# Mutating a nanobody against the B5 domain of a phenylalanine–tRNA ligase

The target was the B5 domain of the chloroplastic phenylalanine–tRNA ligase beta subunit from Gracilaria tenuistipitata var. liui.

Target sequence: NISRILFIDKVKIQNILGSVKIGSYNYLTVKEIFTLLERLNFLPIYDSLKSSFKIHIPVYRQDDIVRPIDVIEEVARIYGFDNFIS

Starting nanobody (VHH, 123 residues): DVQLVESGGGLVQPGGSLRLSCAASGFTFSTYDMGWFRQAPGKEREFIGAIWDIGGITFYAVSVKGRFTISRDNSKNTLYLQMNSLRPEDTAVYYCAAVLYKDIDEAGDIDYWGQGTLVTVSS

The predicted pose of the binder on its target:
């Protein structure tokens, strides 16, 4: 029952996902990313000095959420793929 | 017209406490993320901490964590900074900041700044 811990940089999430269709800015904000991680039950903590998230992957997701890229894909899925600029 | 007006600054002895207020007007306060920055003479403006509009979630710079507490009262359109265990290194002009749809801890993203209130920690 050991939770997997991952660290993911804000900028890496923003660079991989790219621009969004809402607002005057092109990238997901810290608050938006944090809220999506909470909805995934990943228990995020944001470190403003490092601009990174510490997250915990619950046991029931550990078979499919292994690497930071898996988390980033889940963030995109929950936010809605149609909300990103192609 | 958007205004952020800080108050509560002054001279305080090391180990003392101060409570800063930031009165906001001209925008829907409850929807904005709010934060505090400070700038010491000869230094760059430093992020201190923030409180998001959702859930009252706060986060702080390491230099002030455990000593400073941020709160907001949406009914009064007011942001607060409680500063305890003050040190001479806390001497700075303290700025209230507001942002919508951008990151509150990025000074370049801030939509609105207050004029600042001076805090001096000295014996």
């Amino acid at each position: 029952n050991i939770s997997r811990i991952l660290f993911i940089d804000k900028v890496k999430i923003q660079n991989i996902l790219g621009s969004v269709k809402i607002g005057s800015y092109n990238y997901l904000t810290v608050k938006e990313i944090f809220t999506l991680l909470e909805r995934l039950n990943f228990l995020p903590i944001y470190d403003s000095l490092k601009s990174s998230f510490k997250i915990h992957i619950p046991v029931y997701r550990q078979d499919d959420i292994v690497r930071p890229i898996d988390v980033i894909e889940e963030v995109a899925r929950i936010y809605g793929f149609d909300n990103f600029i192609s | 017209d958007v205004q952020l007006v800080e108050s509560g600054g002054g001279l305080v002895q090391p180990g003392g406490s101060l409570r800063l207020s930031c009165a906001a007007s001209g925008f829907t306060f409850s929807t904005y993320d709010m934060g505090w920055f400070r700038q010491a003479p000869g230094k760059e403006r430093e992020f201190i901490g923030a409180i998001w509009d959702i859930g009252g979630i706060t986060f702080y710079a390491v230099s002030v964590k455990g000593r400073f507490t941020i709160s907001r009262d949406n009914s009064k359109n007011t942001l607060y900074l409680q500063m305890n265990s003050l040190r001479p290194e806390d001497t700075a002009v303290y700025y209230c900041a507001a942002v919508l749809y951008k990151d509150i801890d990025e000074a370049g993203d801030i939509d609105y700044w207050g004029q600042g209130t001076l805090v001096t920690v000295s014996s």

The site centred on a helix of the target carrying Val30, Lys31, Glu32, Phe34 and Glu38. Around it lay the loop from Val20 to Thr29, Lys10 on another helix, and a patch formed by Tyr46 and Ser48. Numbering is sequential along each chain and follows no antibody scheme.

All structures and binding outcomes here come from computation, not experiment. Each variant was built from, and compared with, the best design so far, called the reference.

## Variant 1

In the binder's CDR3, tyrosine 101 was mutated to arginine and aspartate 109 to glutamate. Tyr101 had only grazed target Thr29, and Asp109 had no stable contact.

Predicted binding improved, and this variant became the reference. Arg101 formed a salt bridge with target Glu32, while Glu109 found no steady partner. A long cationic side chain reaching that acid is the likely explanation, although the mutations were not tested apart.

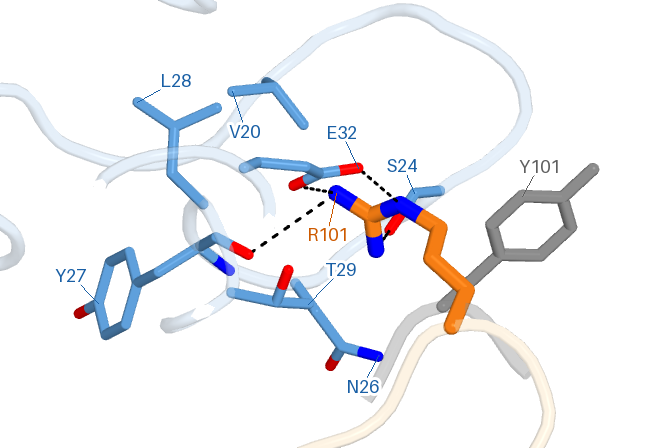
Tyrosine 101 (gray) to arginine (orange), with target residues including Tyr27, Thr29 and Glu32 in blue. Throughout, dashed lines are the polar contacts of just the one model drawn; the text counts only contacts that most of the models share.

## Variant 2

Two CDR3 acids were replaced: aspartate 103 to glycine and glutamate 106 to glutamine. Both had formed salt bridges with target Lys10, and Asp103 also lay against target Val30 and hydrogen-bonded to its backbone.

Predicted binding was greatly reduced, and the nanobody could not be placed reliably. Losing both partners of Lys10 along with the backbone bond probably left this part of the loop unanchored.

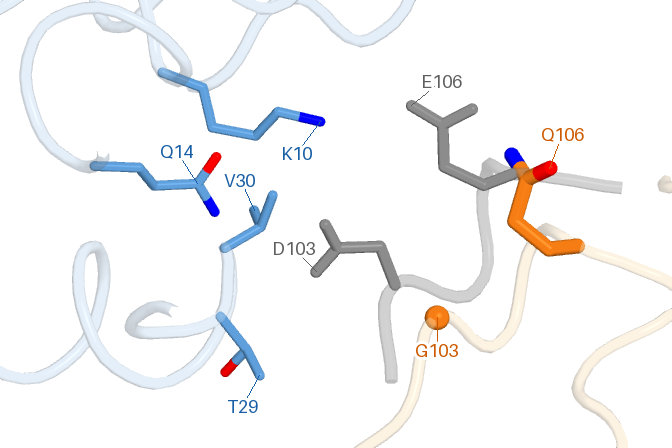
Aspartate 103 to glycine and glutamate 106 to glutamine, near target Lys10, Thr29 and Val30.

## Variant 3

This variant combined aspartate 53 to histidine in CDR2 with arginine 101 to asparagine. The old residues had paired with target Lys31 and Glu32, respectively.

The result was a large reduction in predicted binding, with no dependable pose. Histidine may fit poorly beside Lys31 and asparagine may be too short for Glu32, but their effects cannot be separated.

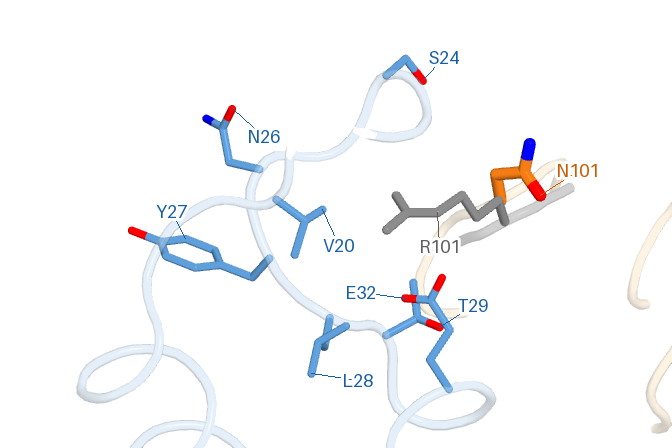
Arginine 101 to asparagine, beside target Tyr27, Thr29 and Glu32.

## Variant 4

Tryptophan 52 went to aspartate and arginine 101 to leucine. In CDR2, Trp52 had rested across target Val30, Lys31 and Phe34, while Arg101 bridged to target Glu32.

Predicted binding fell sharply, and no convincing complex emerged. A small acid is presumably a poor substitute for an indole on this largely nonpolar surface, and leucine cannot form a salt bridge.

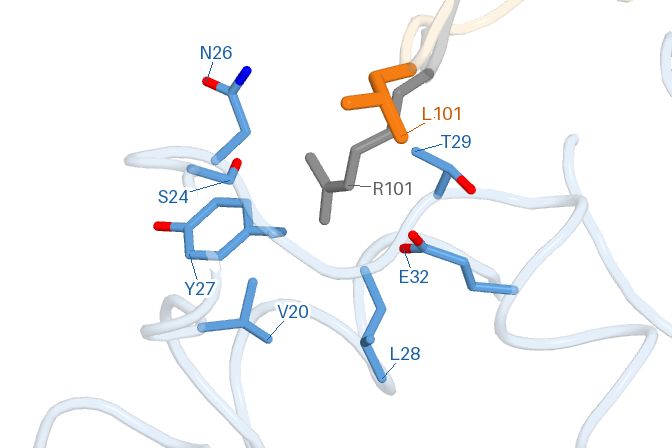
Arginine 101 to leucine, laid onto the earlier design's pose near target Thr29 and Glu32.

## Variant 5

Both mutations fell in CDR2: isoleucine 54 to threonine and isoleucine 57 to arginine. Ile54 had leaned on target Lys31, and Ile57 on target Phe34.

Predicted binding was essentially unchanged, so the reference stayed. Thr54 lost steady contact, whereas Arg57 kept the Phe34 packing and added a salt bridge to target Glu38. A loss and a gain may have cancelled.

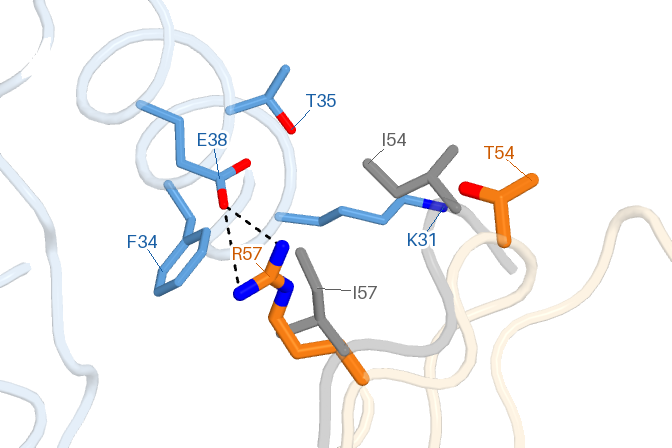
Isoleucine 54 to threonine and isoleucine 57 to arginine, with target Lys31, Phe34 and Glu38.

## Variant 6

Isoleucine 57, the binder residue lying against target Phe34, was mutated alone to asparagine.

This reduced predicted binding. Asn57 only brushed target Phe34 and Glu38. The aromatic ring seems to need some hydrocarbon against it, which isoleucine or the stem of arginine can supply better than a short amide.

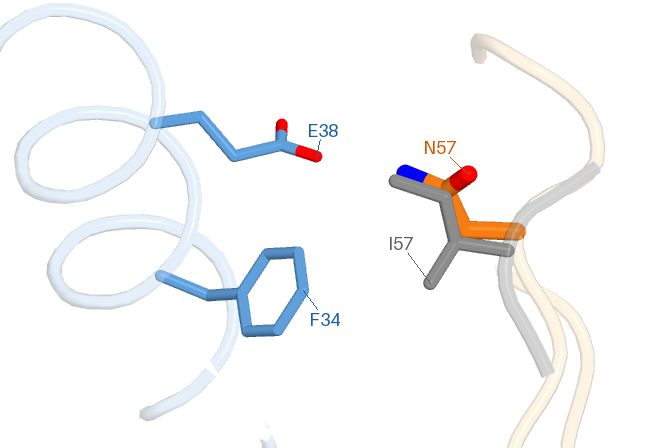
Isoleucine 57 to asparagine, beside target Phe34 and Glu38.

## Variant 7

Next came aspartate 53 to asparagine, at the CDR2 position that had formed a salt bridge with target Lys31.

Predicted binding improved, and the mutation was carried into the reference. Asn53 held Lys31 through a hydrogen bond instead. The contacts alone don't explain the gain. Binder Asp33 already paired with that lysine, so a second acid may have cost more in desolvation or repulsion than it returned.

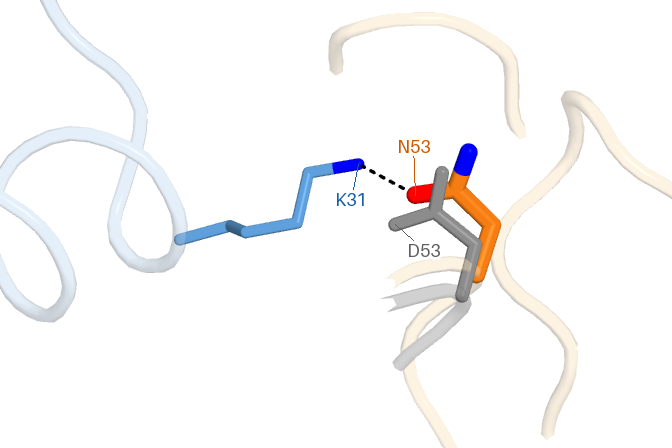
Aspartate 53 to asparagine, next to target Lys31.

## Variant 8

Aspartate 33 to tryptophan in CDR1 was paired with arginine 101 to tyrosine. Asp33 had both packed against target Lys31 and bridged to it. In the current reference, Arg101 lay along target Ile22, Thr29 and Glu32, keeping its salt bridge and hydrogen-bonding to the backbone of target Tyr27.

Predicted binding dropped steeply, leaving no trustworthy pose. Neither aromatic can replace an ion pair, and tryptophan may also have crowded Lys31.

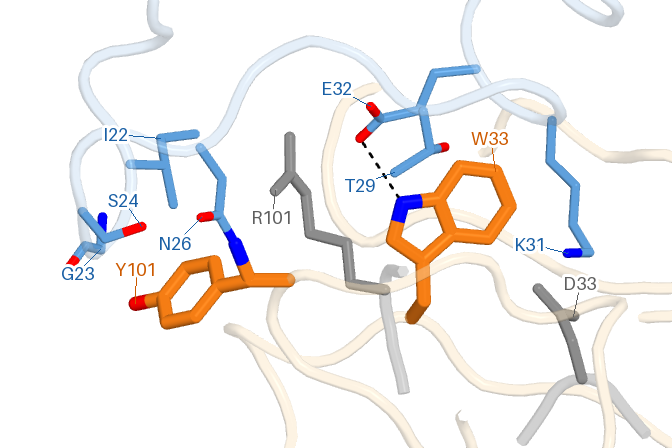
Aspartate 33 to tryptophan and arginine 101 to tyrosine, with target Thr29, Lys31 and Glu32.

## Variant 9

Binder glutamate 106, a salt-bridge partner of target Lys10, was shortened to aspartate.

Predicted binding stayed about level, and the mutation was not kept. Asp106 made no lasting contact, and neighbouring Asp105 traded packing against target Ser48 for a hydrogen bond to it. The bridge from position 106 was probably worth little, perhaps because binder Asp103 also served Lys10.

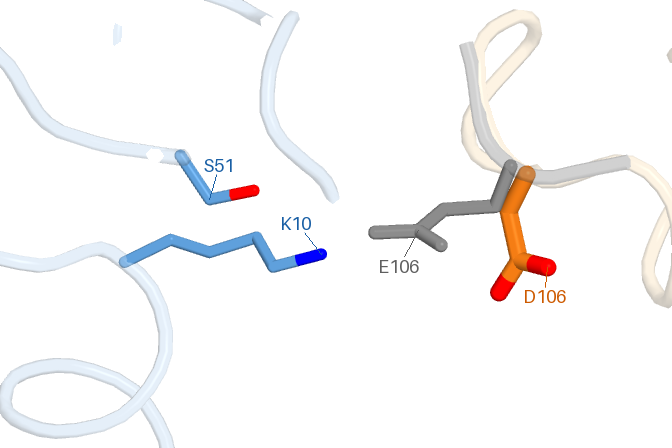
Glutamate 106 to aspartate, with target Lys10 and Ser51.

## Variant 10

The mutations were phenylalanine 59 to tyrosine in CDR2 and lysine 102 to asparagine in CDR3. Phe59 had sat against target Tyr46 and Ser48, while Lys102 just reached target Thr29.

Together they reduced predicted binding. Both new residues kept the same contacts, so these offer no explanation. A partly buried hydroxyl or the lost positive charge could be responsible.

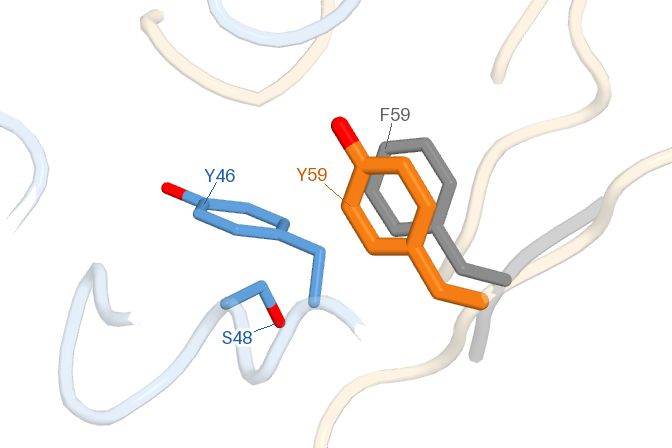
Phenylalanine 59 to tyrosine, against target Tyr46 and Ser48.

## Variant 11

Asparagine 53 was changed to proline. The binder's amide had been hydrogen-bonded to target Lys31.

A large loss of predicted binding followed, and the binding mode became uncertain. Proline has no polar side chain to offer the lysine, and its rigid backbone may have distorted CDR2 right beside Trp52.

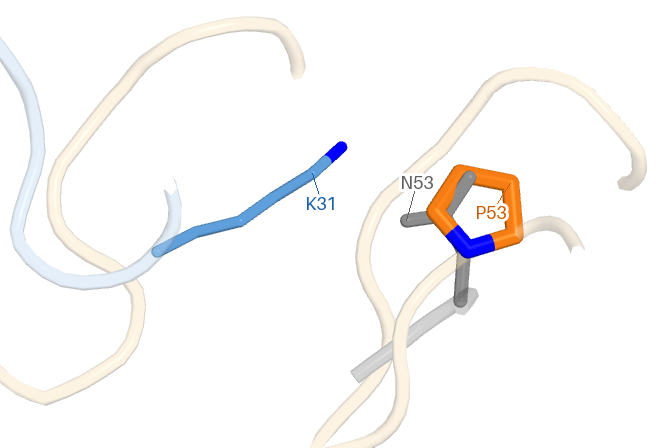
Asparagine 53 to proline, next to target Lys31.

## Variant 12

In CDR3, aspartate 105 was mutated to asparagine. Asp105 had hydrogen-bonded to target Tyr46 and nestled against both that residue and Ser48.

Predicted binding was strongly reduced. Asn105 lost Tyr46 and only skimmed Ser48. The binder's framework contacts shifted too, with Phe47 leaving Ser48 and Val62 meeting target Leu49. Since the two side chains are similar in size, the carboxylate itself probably mattered, as a stronger acceptor for the tyrosine hydroxyl.

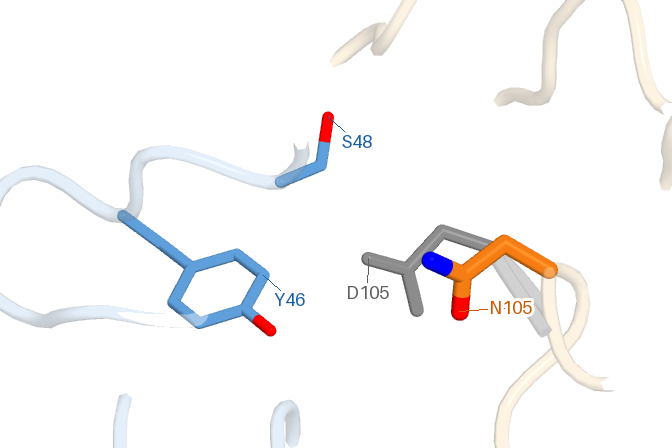
Aspartate 105 to asparagine, with target Tyr46 and Ser48.

## Variant 13

Tryptophan 52 to tyrosine was combined with aspartate 105 to asparagine. Trp52 had covered target Val30, Lys31 and Phe34, and Asp105 had engaged target Tyr46 and Ser48.

Predicted binding was far below the reference, without a reliable pose. Asn105 had caused a large loss alone, so this shows only that Tyr52 did not rescue it.

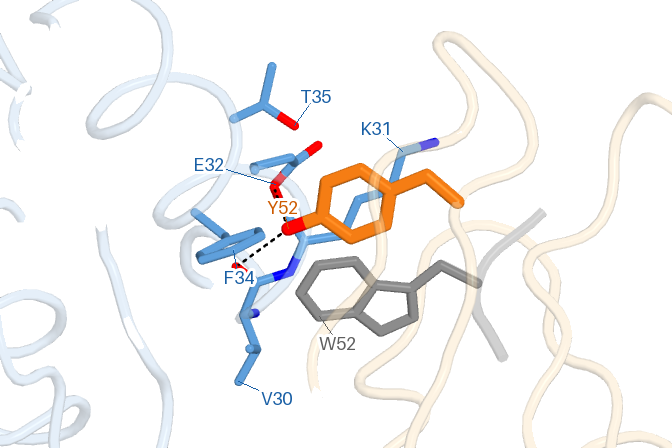
Tryptophan 52 to tyrosine, near target Val30, Lys31 and Phe34.

## Variant 14

Within CDR2, tryptophan 52 went to lysine and isoleucine 57 to phenylalanine. Both had touched target Phe34, with Trp52 extending over Val30 and Lys31.

The pair greatly reduced predicted binding, and no clear placement was found. Lysine would remove a broad ring surface and bring positive charge near Lys31, though the bulkier Phe57 may also have contributed.

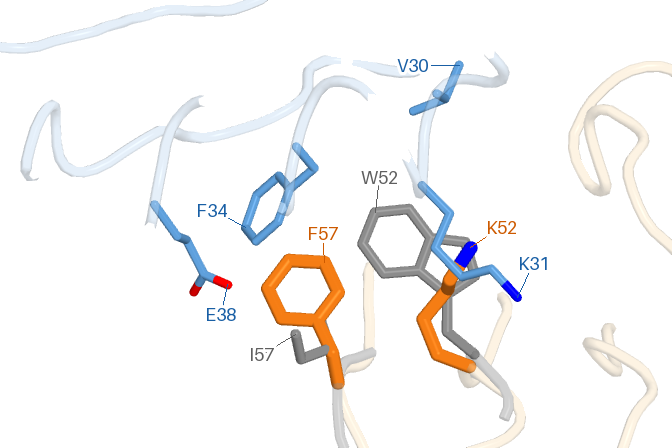
Tryptophan 52 to lysine and isoleucine 57 to phenylalanine, laid onto the earlier design's pose by target Val30, Lys31 and Phe34.

## Variant 15

This variant carried arginine 101 to methionine and aspartate 105 to valine. Arg101 had linked the target's loop and Glu32, while Asp105 held target Tyr46 and Ser48.

Predicted binding declined severely, and the complex could not be modelled with confidence. Nonpolar replacements probably stripped CDR3 of its polar attachments to two separate parts of the site.

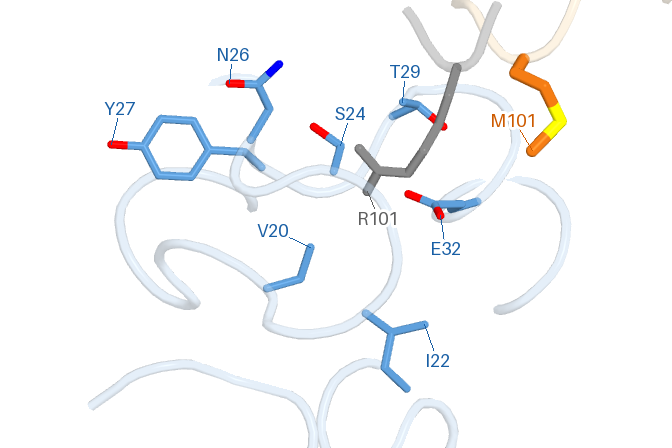
Arginine 101 to methionine, with target Ile22, Tyr27, Thr29 and Glu32.

## Variant 16

Arginine 101 to glycine came with isoleucine 104 to valine. Arg101 had contacted target Ile22, Tyr27, Thr29 and Glu32, whereas Ile104 had no consistent partner.

Predicted binding was reduced. Gly101 made only glancing contact with target Ser24, Tyr25 and Thr29, and Val104 remained unengaged. Binder Lys102 and Glu109 settled against target Tyr25, apparently without making up for the arginine.

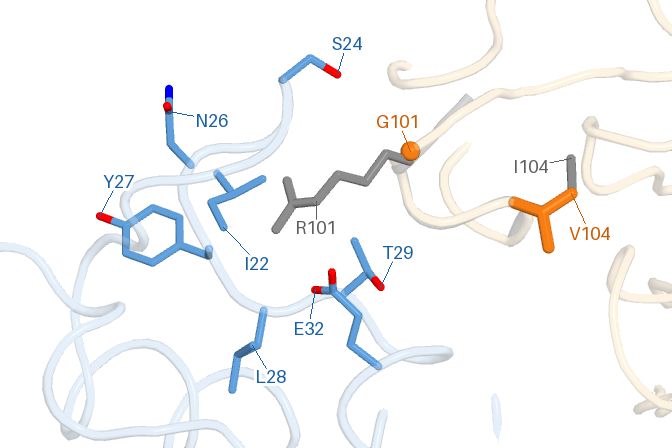
Arginine 101 to glycine and isoleucine 104 to valine, near target Tyr27, Thr29 and Glu32.

## Variant 17

The binder received asparagine 53 to tyrosine and glutamate 106 to tyrosine. Asn53 had hydrogen-bonded to target Lys31, and Glu106 had paired with target Lys10.

Predicted binding was much reduced, with the pose unresolved. Variant 9 had lost the Glu106 bridge harmlessly, so bulk at position 53 is the likelier cause, though it was not isolated.

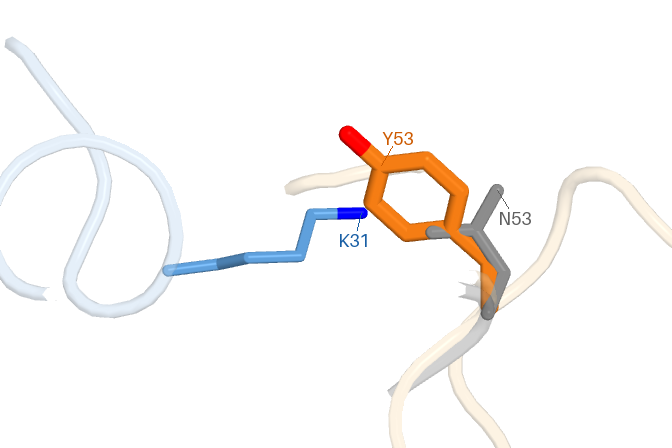
Asparagine 53 to tyrosine, laid onto the earlier design's pose beside target Lys31.

## Variant 18

Arginine 101 to tyrosine, made alone, restored the starting residue. The arginine had lain along target Ile22 and Thr29 and bonded to Glu32 and the Tyr27 backbone.

The reversion reduced predicted binding. Tyr101 only lightly touched target Ser24, Tyr25 and Thr29. This supports arginine as the useful mutation in variant 1, and suggests that replacing binder Asp33 added to the larger loss in variant 8.

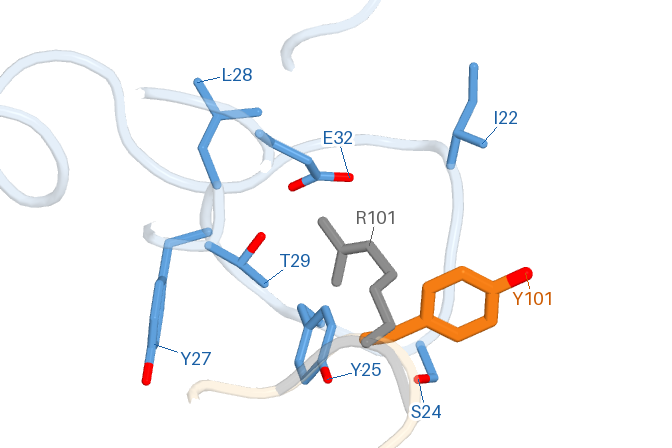
Arginine 101 to tyrosine, with target Ser24, Tyr25, Thr29 and Glu32.

## Variant 19

Glycine 55 to arginine in CDR2 was joined by glutamate 106 to arginine in CDR3. Gly55 had made no regular contact, while Glu106 bridged to target Lys10.

Predicted binding improved, making this the new reference. Arg55 formed a salt bridge with target Glu38, and binder Asp105 gained a hydrogen bond to target Ser48. Arg106 sat close to the like-charged Lys10. The new bonds plausibly outweighed that repulsion and the loss of a dispensable bridge, but neither mutation was tested alone.

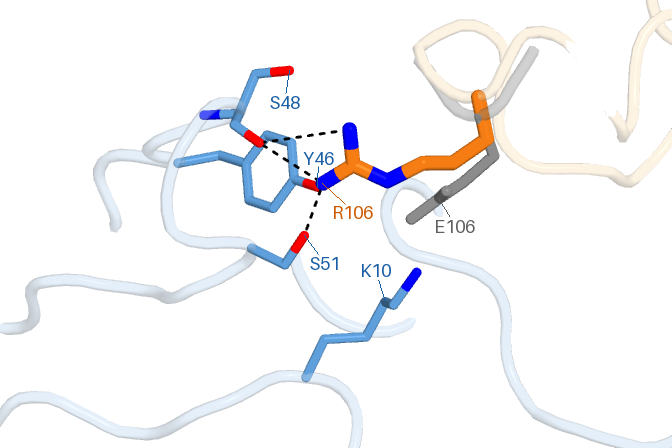
Glutamate 106 to arginine, with target Lys10, Tyr46 and Ser48.

## The final design

Variant 19 was the best overall, with a confidently modelled interface and predicted binding greatly improved over the start. Its changed residues were Asn53, Arg55, Arg101, Arg106 and Glu109.

Final sequence: DVQLVESGGGLVQPGGSLRLSCAASGFTFSTYDMGWFRQAPGKEREFIGAIWNIRGITFYAVSVKGRFTISRDNSKNTLYLQMNSLRPEDTAVYYCAAVLRKDIDRAGEIDYWGQGTLVTVSS

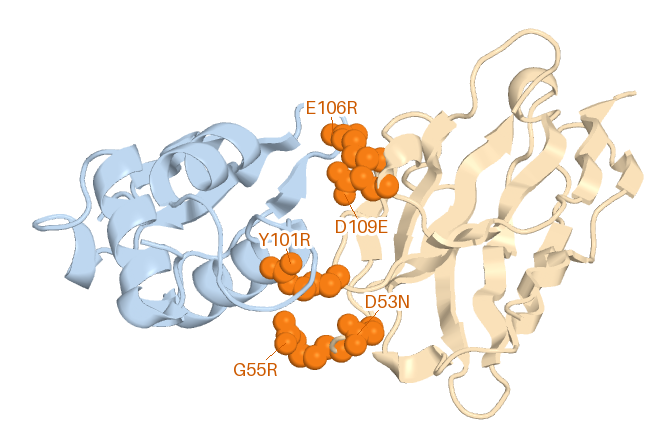
The whole final complex, with the target pale blue, the binder pale orange and side chains that differ from the start as orange spheres.

## What this target wants from a binder

Along the target's helix, the predictions favored a partner for each of three charges: binder Asp33 for Lys31, Arg101 for Glu32 and, less certainly, Arg55 for Glu38. Binder position 53 did best as a small neutral amide. Target Val30 and Phe34 suited nonpolar cover from Trp52, with Ile57 also against Phe34.

In the final model, Arg101 also bonded to the backbone of target Tyr25 and Tyr27, and binder Lys102 and Glu109 contacted Tyr25. Elsewhere the predictions favored two short acids: Asp103 for target Lys10 and the Val30 backbone, and Asp105 for target Tyr46 and Ser48, with binder Phe47 and Phe59 packed alongside. Position 106 did not need an acid.

Single mutations argued against asparagine at binder positions 57 and 105, proline at 53 and tyrosine at 101. Paired mutations more tentatively disfavored rings at 53 and the loss of Asp33, Trp52 or Asp103. Each acid is best judged by its surroundings, since the same aspartate to asparagine swap improved predicted binding at 53 and sharply reduced it at 105.